# Side-chain swaps in a minibinder against a 2OG-Fe dioxygenase family protein

The site posed a mixed chemical problem: a binder had to satisfy the backbone of a β-strand, cover greasy side chains and accommodate the acidic and basic groups around them. The target was a 2OG-Fe dioxygenase family protein from Paenibacillus mucilaginosus, possibly a single domain of it. Nothing was measured in a laboratory; every structure and outcome was computed.

Target sequence: MVRRHVRPPRAGERLGHQDHQYRILAKPQEAGLPTPEGIHRDGTTFILTFLIERCSIEGGETGIYSLNREPIGRLTLAEPMDCIIGDDRRTMHGVTPVTLRPGAESGYRDVLIAAFTKIPRGND

Starting binder, 93 residues: NIPIIFIRFSKFLEEAEKKGEKAFYKKLKKKMAEVQEFIEEVEEESVKKFLKELEENLKEYEKRKGKRAKKYIKVLKIMIFMLKEYFKERKKQ

The two are predicted to dock like this:
Amino acid sequence: MVRRHVRPPRAGERLGHQDHQYRILAKPQEAGLPTPEGIHRDGTTFILTFLIERCSIEGGETGIYSLNREPIGRLTLAEPMDCIIGDDRRTMHGVTPVTLRPGAESGYRDVLIAAFTKIPRGND
Amino acid sequence: NIPIIFIRFSKFLEEAEKKGEKAFYKKLKKKMAEVQEFIEEVEEESVKKFLKELEENLKEYEKRKGKRAKKYIKVLKIMIFMLKEYFKERKKQ
């Protein structure tokens, strides 16, 4: 469900990595929505996100919130290889829309995302 | 008890240009100690599958030229290193 509005690259589909690499497109009259559901949790334990590239866009700011929806922090994955690792059990998150820079005809935000689920320990 | 970790690897690489790749990986290893304290054990099989997919992608992208391919290759190498280091530290426990 996290990829509802993501358009994977066609070449990526043959290499089996489309479940982990996400491209969000921005067009002149259509902002890209990295998290169309808004502030949410994915139901995993930890989420790791690496920026691959931003091209001709603005926005795409990550907001991190407590489970009571109080802001913890804001940051933008801005440079290639920027990495954020979040505790999906203790936080919620959302990413603002990506829009084209003035004069651009298209743009995108490429990320590599991995989600991990904790193995229950011991007497549970 | 930190709910998020942010890492700007481009700064690590700038330092490595002056001190060599050993310094980059040594600093990454130190950062991975924070990650390991942050992330408890996860499903081993799902991590192994993910690592295999990353390694396959790396092999394919290393055949390519261009600025985007180079950026993705760097991300893949770093993530592969992080996952392998995570497994090493978990096995020592």
């Amino acid at each position: 469900m996290v990829r509802r509005h993501v358009r994977p690259p066609r070449a990526g589909e043959r290499l089996g990595h489309q479940d982990h690499q996400y491209r969000i497109l921005a067009k002149p009259q259509e902002a890209g929505l990295p998290t169309p559901e808004g502030i949410h949790r994915d139901g995993t334990t930890f989420i790791l996100t690496f920026l691959i590239e931003r091209c001709s866009i603005e926005g795409g700011e990550t907001g991190i919130y407590s489970l009571n929806r109080e802001p913890i922090g804001r940051l933008t994955l801005a440079e290639p290889m920027d990495c954020i690792i979040g505790d999906d059990r203790r936080t919620m998150h959302g990413v603002t829309p990506v829009t084209l820079r003035p004069g651009a005809e298209s743009g995108y935000r490429d990320v590599l995302i991995a989600a991990f689920t904790k193995i229950p320990r011991g007497n549970d | 008890n930190i709910p998020i970790i942010f890492i700007r690897f481009s700064k690590f690489l700038e330092e490595a240009e002056k001190k060599g790749e050993k310094a980059f990986y040594k600093k990454l290893k130190k950062k991975m100690a924070e990650v390991q304290e942050f992330i408890e054990e996860v499903e081993e099989e799902s991590v192994k599958k993910f690592l295999k997919e990353l390694e396959e992608n790396l092999k394919e992208y290393e055949k390519r030229k261009g600025k985007r391919a180079k950026k993705y290759i760097k991300v893949l190498k770093i993530m592969i290193f992080m996952l392998k280091e995570y497994f090493k530290e978990r096995k020592k426990q």

The binder began with a short strand paired against target C83 and I85, followed by four helices. Each step applied several swaps to the best design so far, called the reference. Residues belong to the binder unless labelled as the target's.

## Step 1: I5T, E41Q, Y72F, I78L

Relative to the reference, I5T, E41Q, Y72F and I78L seemed to disfavor complex formation in the prediction. T5 and Q41 kept their backbone hydrogen bonds. F72 still lay against target I52 but left target Q21, while L78 lost the hold that I78 had on target F50 and M81. Poorer coverage of this nonpolar patch may have contributed.

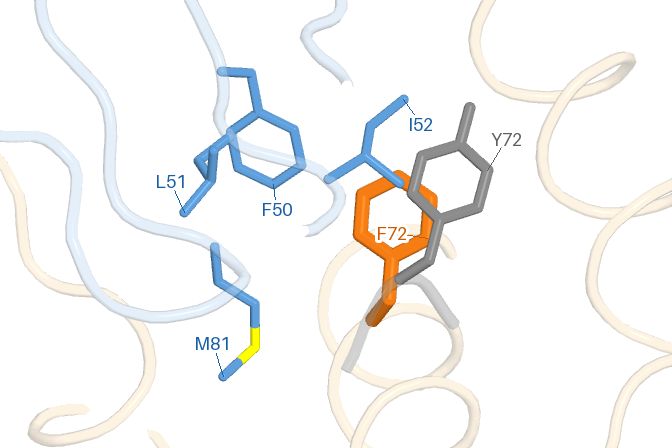
Y72F near target F50, I52 and M81, with the old binder overlaid on the new pose (old side chain gray, new orange, target blue). In every panel, a dashed line is a polar contact in that particular model; the text counts only contacts that most of the models share.

## Step 2: I7V, R68K, M79Y

Through I7V, R68K and M79Y, the binder's predicted affinity fell. V7 stayed paired with target C83, but K68 lost the salt bridges to target E53 and D110. Y79 traded target L48 and L112 for packing and a backbone hydrogen bond at target M81. The binder moved, and F9 left target F50 and C83, possibly displaced by the bulkier tyrosine.

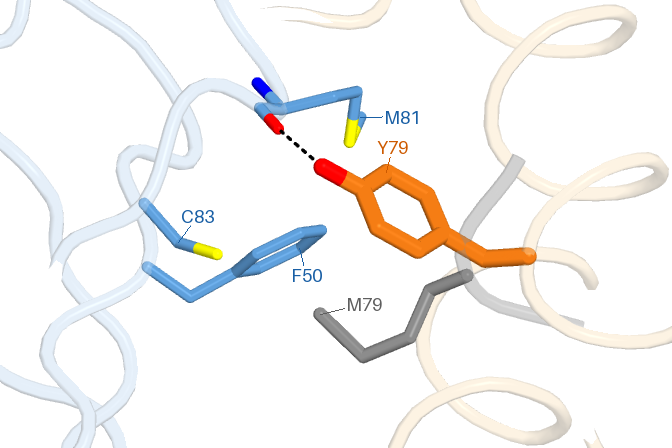
M79Y near target F50, M81 and C83, with the old binder overlaid on the new pose.

## Step 3: N57L, E60K, Y72N

N57L, E60K and Y72N appeared inconsequential for predicted binding. In an altered pose, L57 reached target F50 and I52, and K60 hydrogen-bonded to target Q21. These were largely the former partners of Y72, whose replacement now touched target M81, so gains may have offset losses. The starting design remained the reference.

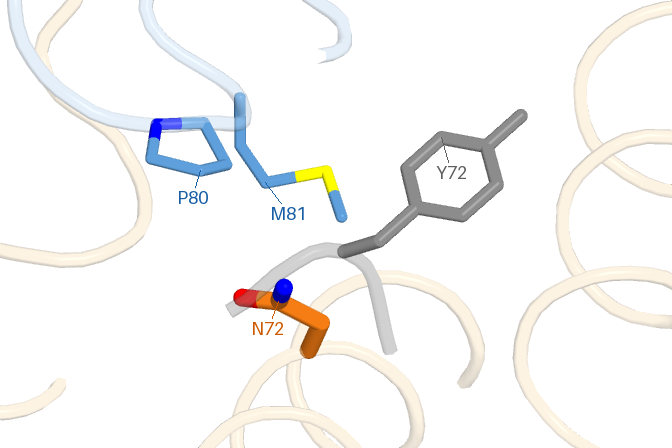
Y72N near target P80 and M81, with the old binder overlaid on the new pose.

## Step 4: I2P, E41L

The pair I2P and E41L underperformed the reference in the prediction. P2 gained a backbone hydrogen bond to target R90, and L41 added packing on target F46 while keeping its backbone bond to target I119. These added contacts did not explain the decline.

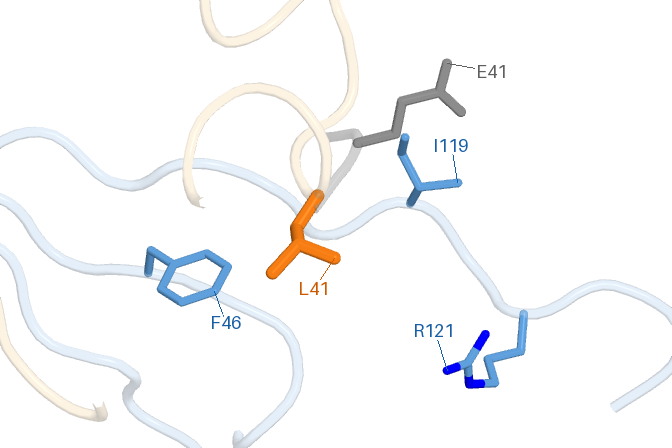
E41L beside target F46, I119 and R121.

## Step 5: I7V, F9K, R68Y

Owing to I7V, F9K and R68Y, the modelled complex weakened. V7 preserved the strand pairing, and Y68 replaced its salt bridges with packing and hydrogen bonds to target Q21 and D110. F9 had covered target F50, M81 and C83, whereas K9 packed only on the methionine and bonded to target D82 through backbone. A charge probably suited that greasy surface poorly.

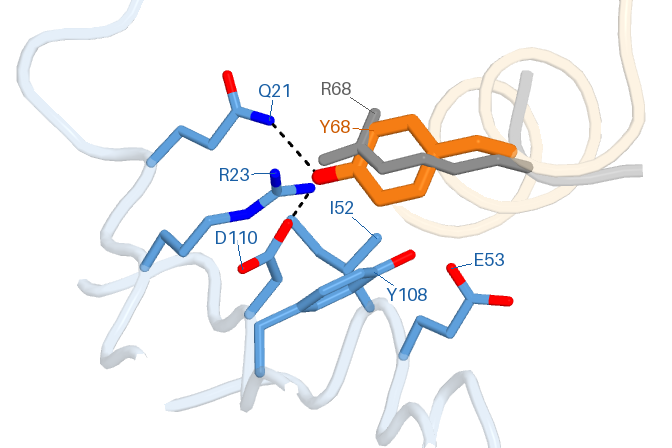
R68Y among target Q21, I52, E53, Y108 and D110.

## Step 6: F6V, R8I, F9Y, R68I

F6V, R8I, F9Y and R68I together reduced predicted binding. V6 kept target L75 and gained I84 but no longer reached target L77 or D82. The isoleucines could not reproduce the arginines' salt bridges, and Y9 retained only target M81. With the pose also changed, no single loss could be blamed.

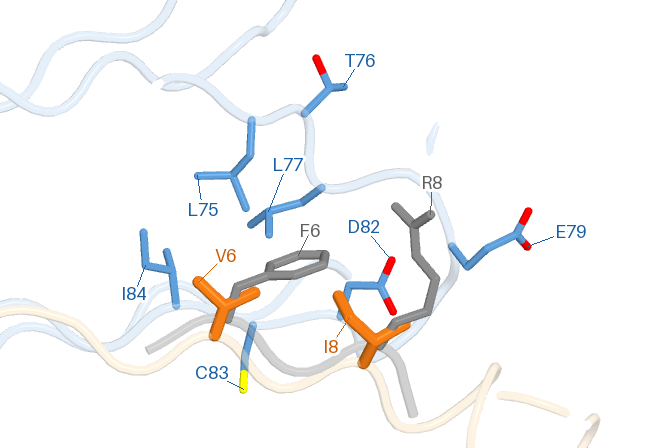
F6V and R8I near target L75, L77, E79, D82 and I84.

## Step 7: S10L, N57T

Compared with the reference, S10L and N57T were predicted to disfavor complex formation. L10 could not make the serine's hydrogen bond to target E79, and T57 only grazed the target. R8 also left target E79, and L13 left target M81, suggesting that a larger residue at position 10 disturbed its neighbors.

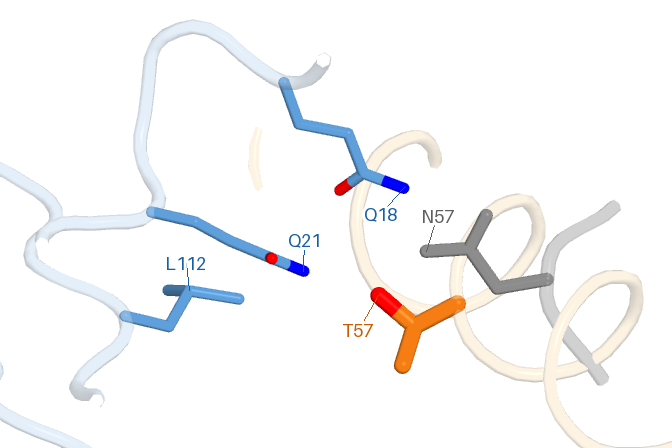
N57T near target Q18, Q21 and L112, with the old binder overlaid on the new pose.

## Step 8: K49S, K71T

With K49S and K71T, predicted affinity rose, and this design became the reference. Position 49 made no lasting contact before or after. In helix 4, T71 gave up a salt bridge to target E53, kept target P80 and gained target I52. R68 settled against target I52, E53 and D110. The compact threonine may have allowed closer seating, although the swaps were not separated.

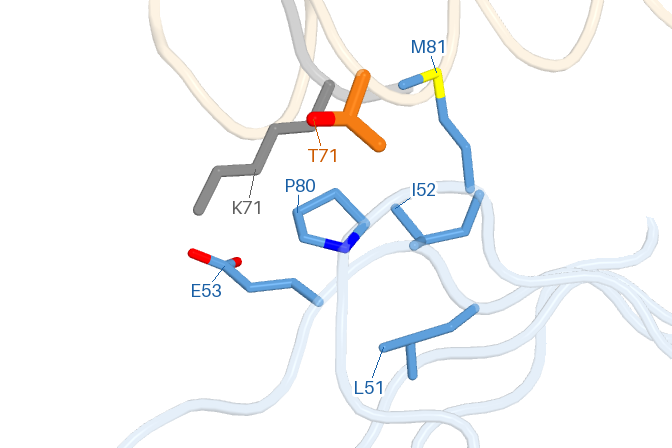
K71T beside target I52, E53, P80 and M81.

## Step 9: S10Y, V42T, L51N, R68K

S10Y, V42T, L51N and R68K appeared strongly detrimental to predicted binding. Y10 lost the hydrogen bond to target E79, and the more polar T42 loosened from target F116. K68 kept the salt bridge to target D110 but lost its links to target Q21 and E53. Position 51 had no lasting target contact, so any effect there was presumably indirect.

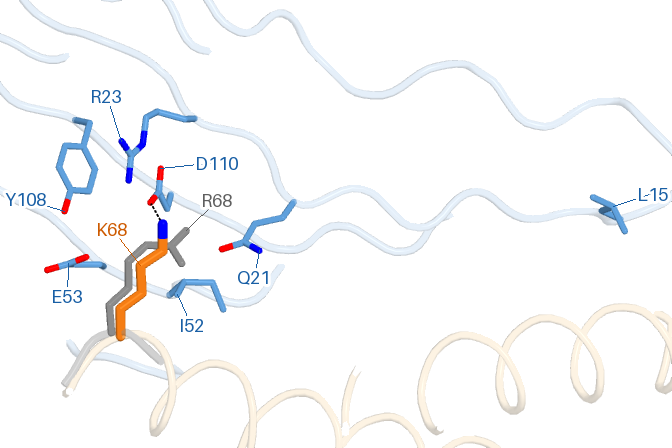
R68K near target Q21, R23, I52, E53 and D110.

## Step 10: I39M, F50V

The pair I39M and F50V matched the reference in the prediction and was not retained. M39 packed on target F46 as isoleucine had. V50 kept target F116 but relinquished target R4, H20 and A114. New packing by V47 on target F116 and V75 on target L112 may have compensated for the missing ring.

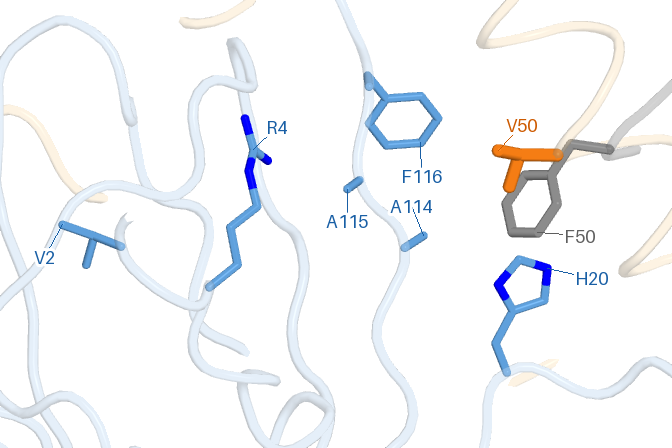
F50V near target R4, H20, A114 and F116.

## Step 11: S10A, E53S, V75I

After S10A, E53S and V75I, the modelled complex strengthened, giving a new reference. A10 lost the hydrogen bond to target E79, and S53 lost polar links to target R4 and H20. I75 met the same target F50, I52 and M81 as valine, with an extra carbon. The pose shifted, bringing E45 onto target L15 and E41 onto target F46. This reseating may have outweighed the losses, which included the R8 salt bridge to target E79.

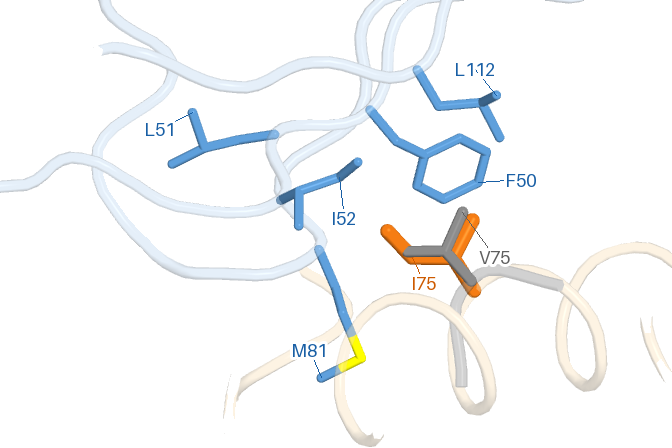
V75I against target F50, I52 and M81.

## Step 12: I5V, S49M, F50W, I75L

I5V, S49M, F50W and I75L sharply reduced predicted binding. V5 kept its strand pairing. S49 had by now come to touch target L15 and hydrogen-bond to target H17, and methionine lost both contacts. W50 reached target L48 but lost target A114 and the backbone bond to target H17, while L75 left target I52. Added bulk on helix 3 plausibly spoiled its fit.

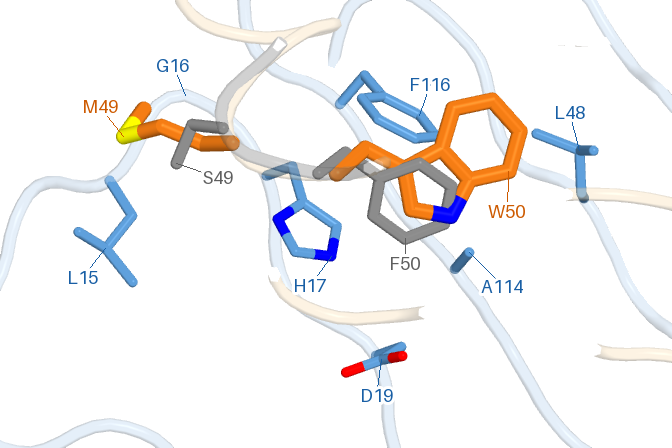
F50W and S49M near target L15, H17, L48, A114 and F116.

## Step 13: E43P, R68Q

Against the reference, E43P and R68Q seemed to leave predicted complex formation unaffected, and neither was kept. P43 still touched target I119 but lost its hydrogen bond there and the salt bridge to target R121. Q68 stayed on target I52 and hydrogen-bonded to target E53, giving up target Q21 and D110. Its neutrality removed a like-charge approach to target R23, and K67 formed a salt bridge with target E53, both possible compensations.

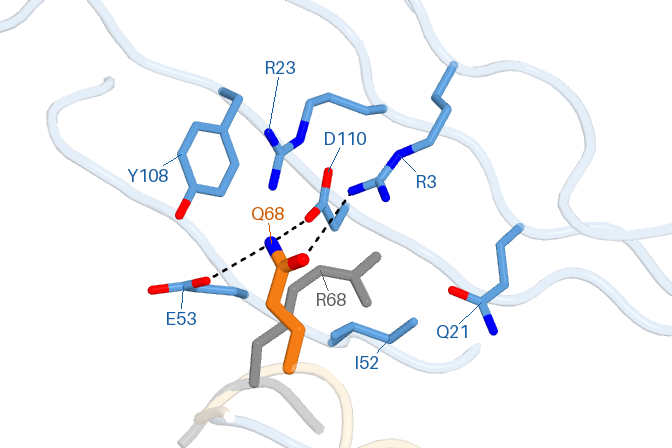
R68Q among target Q21, R23, I52, E53 and D110.

## Step 14: R8K, A10S, M32I, S46T

Through R8K, A10S, M32I and S46T, predicted affinity rose, and all four were carried forward. K8 preserved the salt bridge to target D82, and the restored S10 hydrogen-bonded to the same aspartate. I32 made no lasting target contact. T46 kept the serine's bond to the backbone of target L15 and added packing on target L15, G16 and H17. The two hydroxyl-bearing residues offered the most visible explanation, though neither was tested alone.

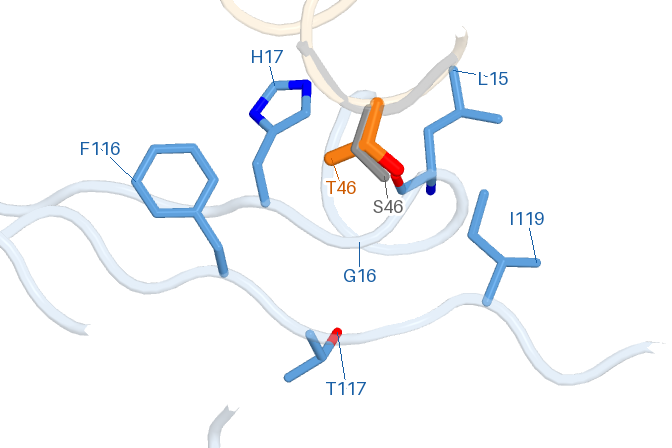
S46T beside target L15, G16 and H17.

## Step 15: I4F, F38Y

I4F and F38Y appeared to make little difference to predicted binding, so the reference stood. F4 extended from target I64 to target I72, G73 and L75. Y38 kept target F46 and I85 but left target G86 and D87. One change may have cancelled the other, or both may have mattered little.

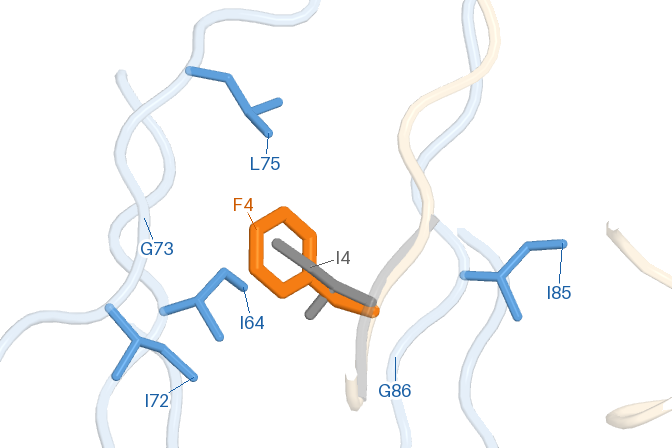
I4F against target I64, I72, G73 and L75.

## Step 16: F38I, E41T, V42L, F50E

The set F38I, E41T, V42L and F50E was predicted to underperform the reference. I38 retained only target F46, T41 lost a salt bridge to target R89, and L42 moved from target T45 and F46 to target F116. E50 hydrogen-bonded to target H20 but left target H17 and A114. Placing a carboxylate against target F116 was probably costly, as was the thinner packing at position 38.

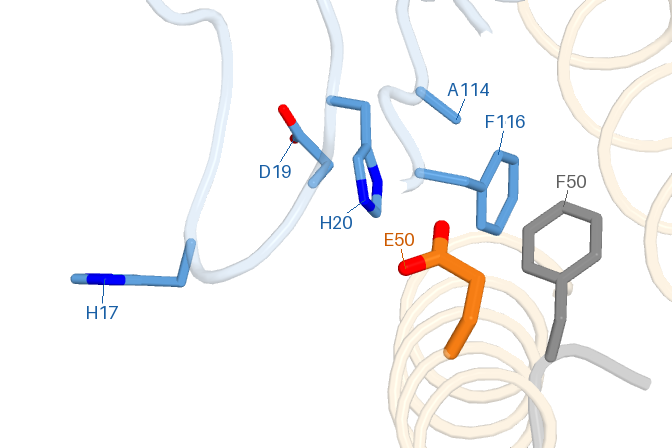
F50E near target H17, H20, A114 and F116.

## Step 17: I5L, T46I, L76Y

With I5L, T46I and L76Y, the modelled complex weakened. L5 added packing on target I85, and Y76 reached target L112. I46 still touched target G16 and H17 but had no hydroxyl for the backbone of target L15. Since both serine and threonine had made that bond, its loss was a plausible cause.

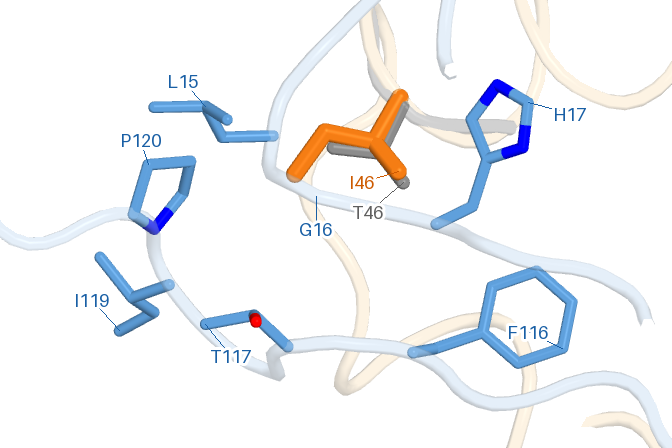
T46I beside target L15, G16 and H17.

## Step 18: N1P, I4F, F50A

N1P, I4F and F50A lowered predicted binding. P1 lost the backbone hydrogen bond to target R90, while F4 made the same contacts as in step 15. A50 still touched target H17 and F116 but lost target A114 and the backbone bond to target H17. The earlier tolerance of I4F pointed tentatively to the other two swaps.

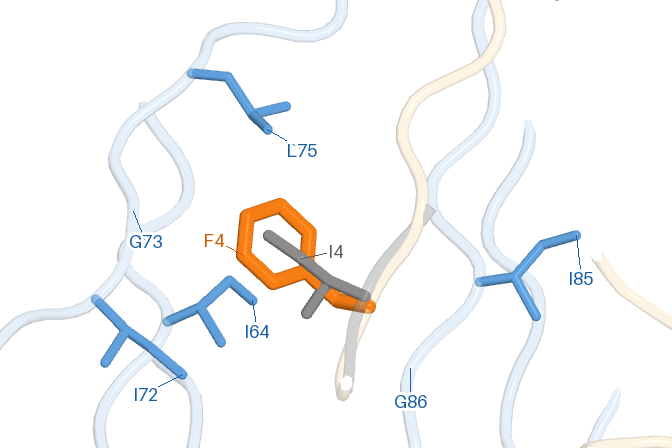
I4F near target I64, I72, G73 and L75.

## The final design

The best design came from step 14. It was predicted to bind far better than the start, with a confidently modelled interface. It carried R8K, M32I, S46T, K49S, E53S, K71T and V75I, position 10 having returned to serine.

Final sequence: NIPIIFIKFSKFLEEAEKKGEKAFYKKLKKKIAEVQEFIEEVEEETVKSFLKSLEENLKEYEKRKGKRAKTYIKILKIMIFMLKEYFKERKKQ

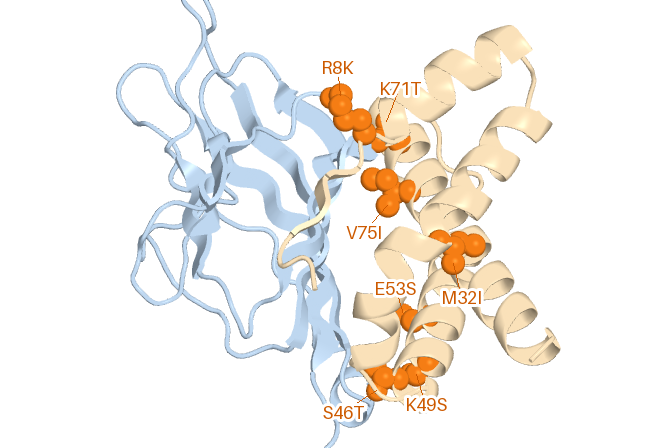
The final complex, with the target pale blue, the binder pale orange and side chains that differ from the start shown as orange spheres.

## What this target wants from a binder

The predictions favored backbone pairing from P3, I5 and I7 to target D87, I85 and C83, backed by nonpolar side chains. F6 covered target L75 and L77, F38 covered target F46 and I85, and F9, I75 and M79 gathered on target F50, with compact T71 against target I52 and P80.

They also favored small hydroxyl-bearing residues at positions 46 and 49, bonding to target L15 and H17, and serine or alanine at position 10. A basic residue at position 8 complemented target D82, and glutamates at 41, 43 and 45 faced target R89 and R121. Some salt bridges were expendable: position 68 accepted glutamine as well as arginine when K67 engaged target E53. Position 50 suited phenylalanine against target F116, with valine tolerated in an earlier pose.

The predictions argued against bulk at positions 10 and 49, lysine or tyrosine at 9, isoleucine at 46, and tryptophan, glutamate or alanine at 50. Because swaps always came in groups, these preferences remained inferences, and added contacts alone did not ensure better predicted binding.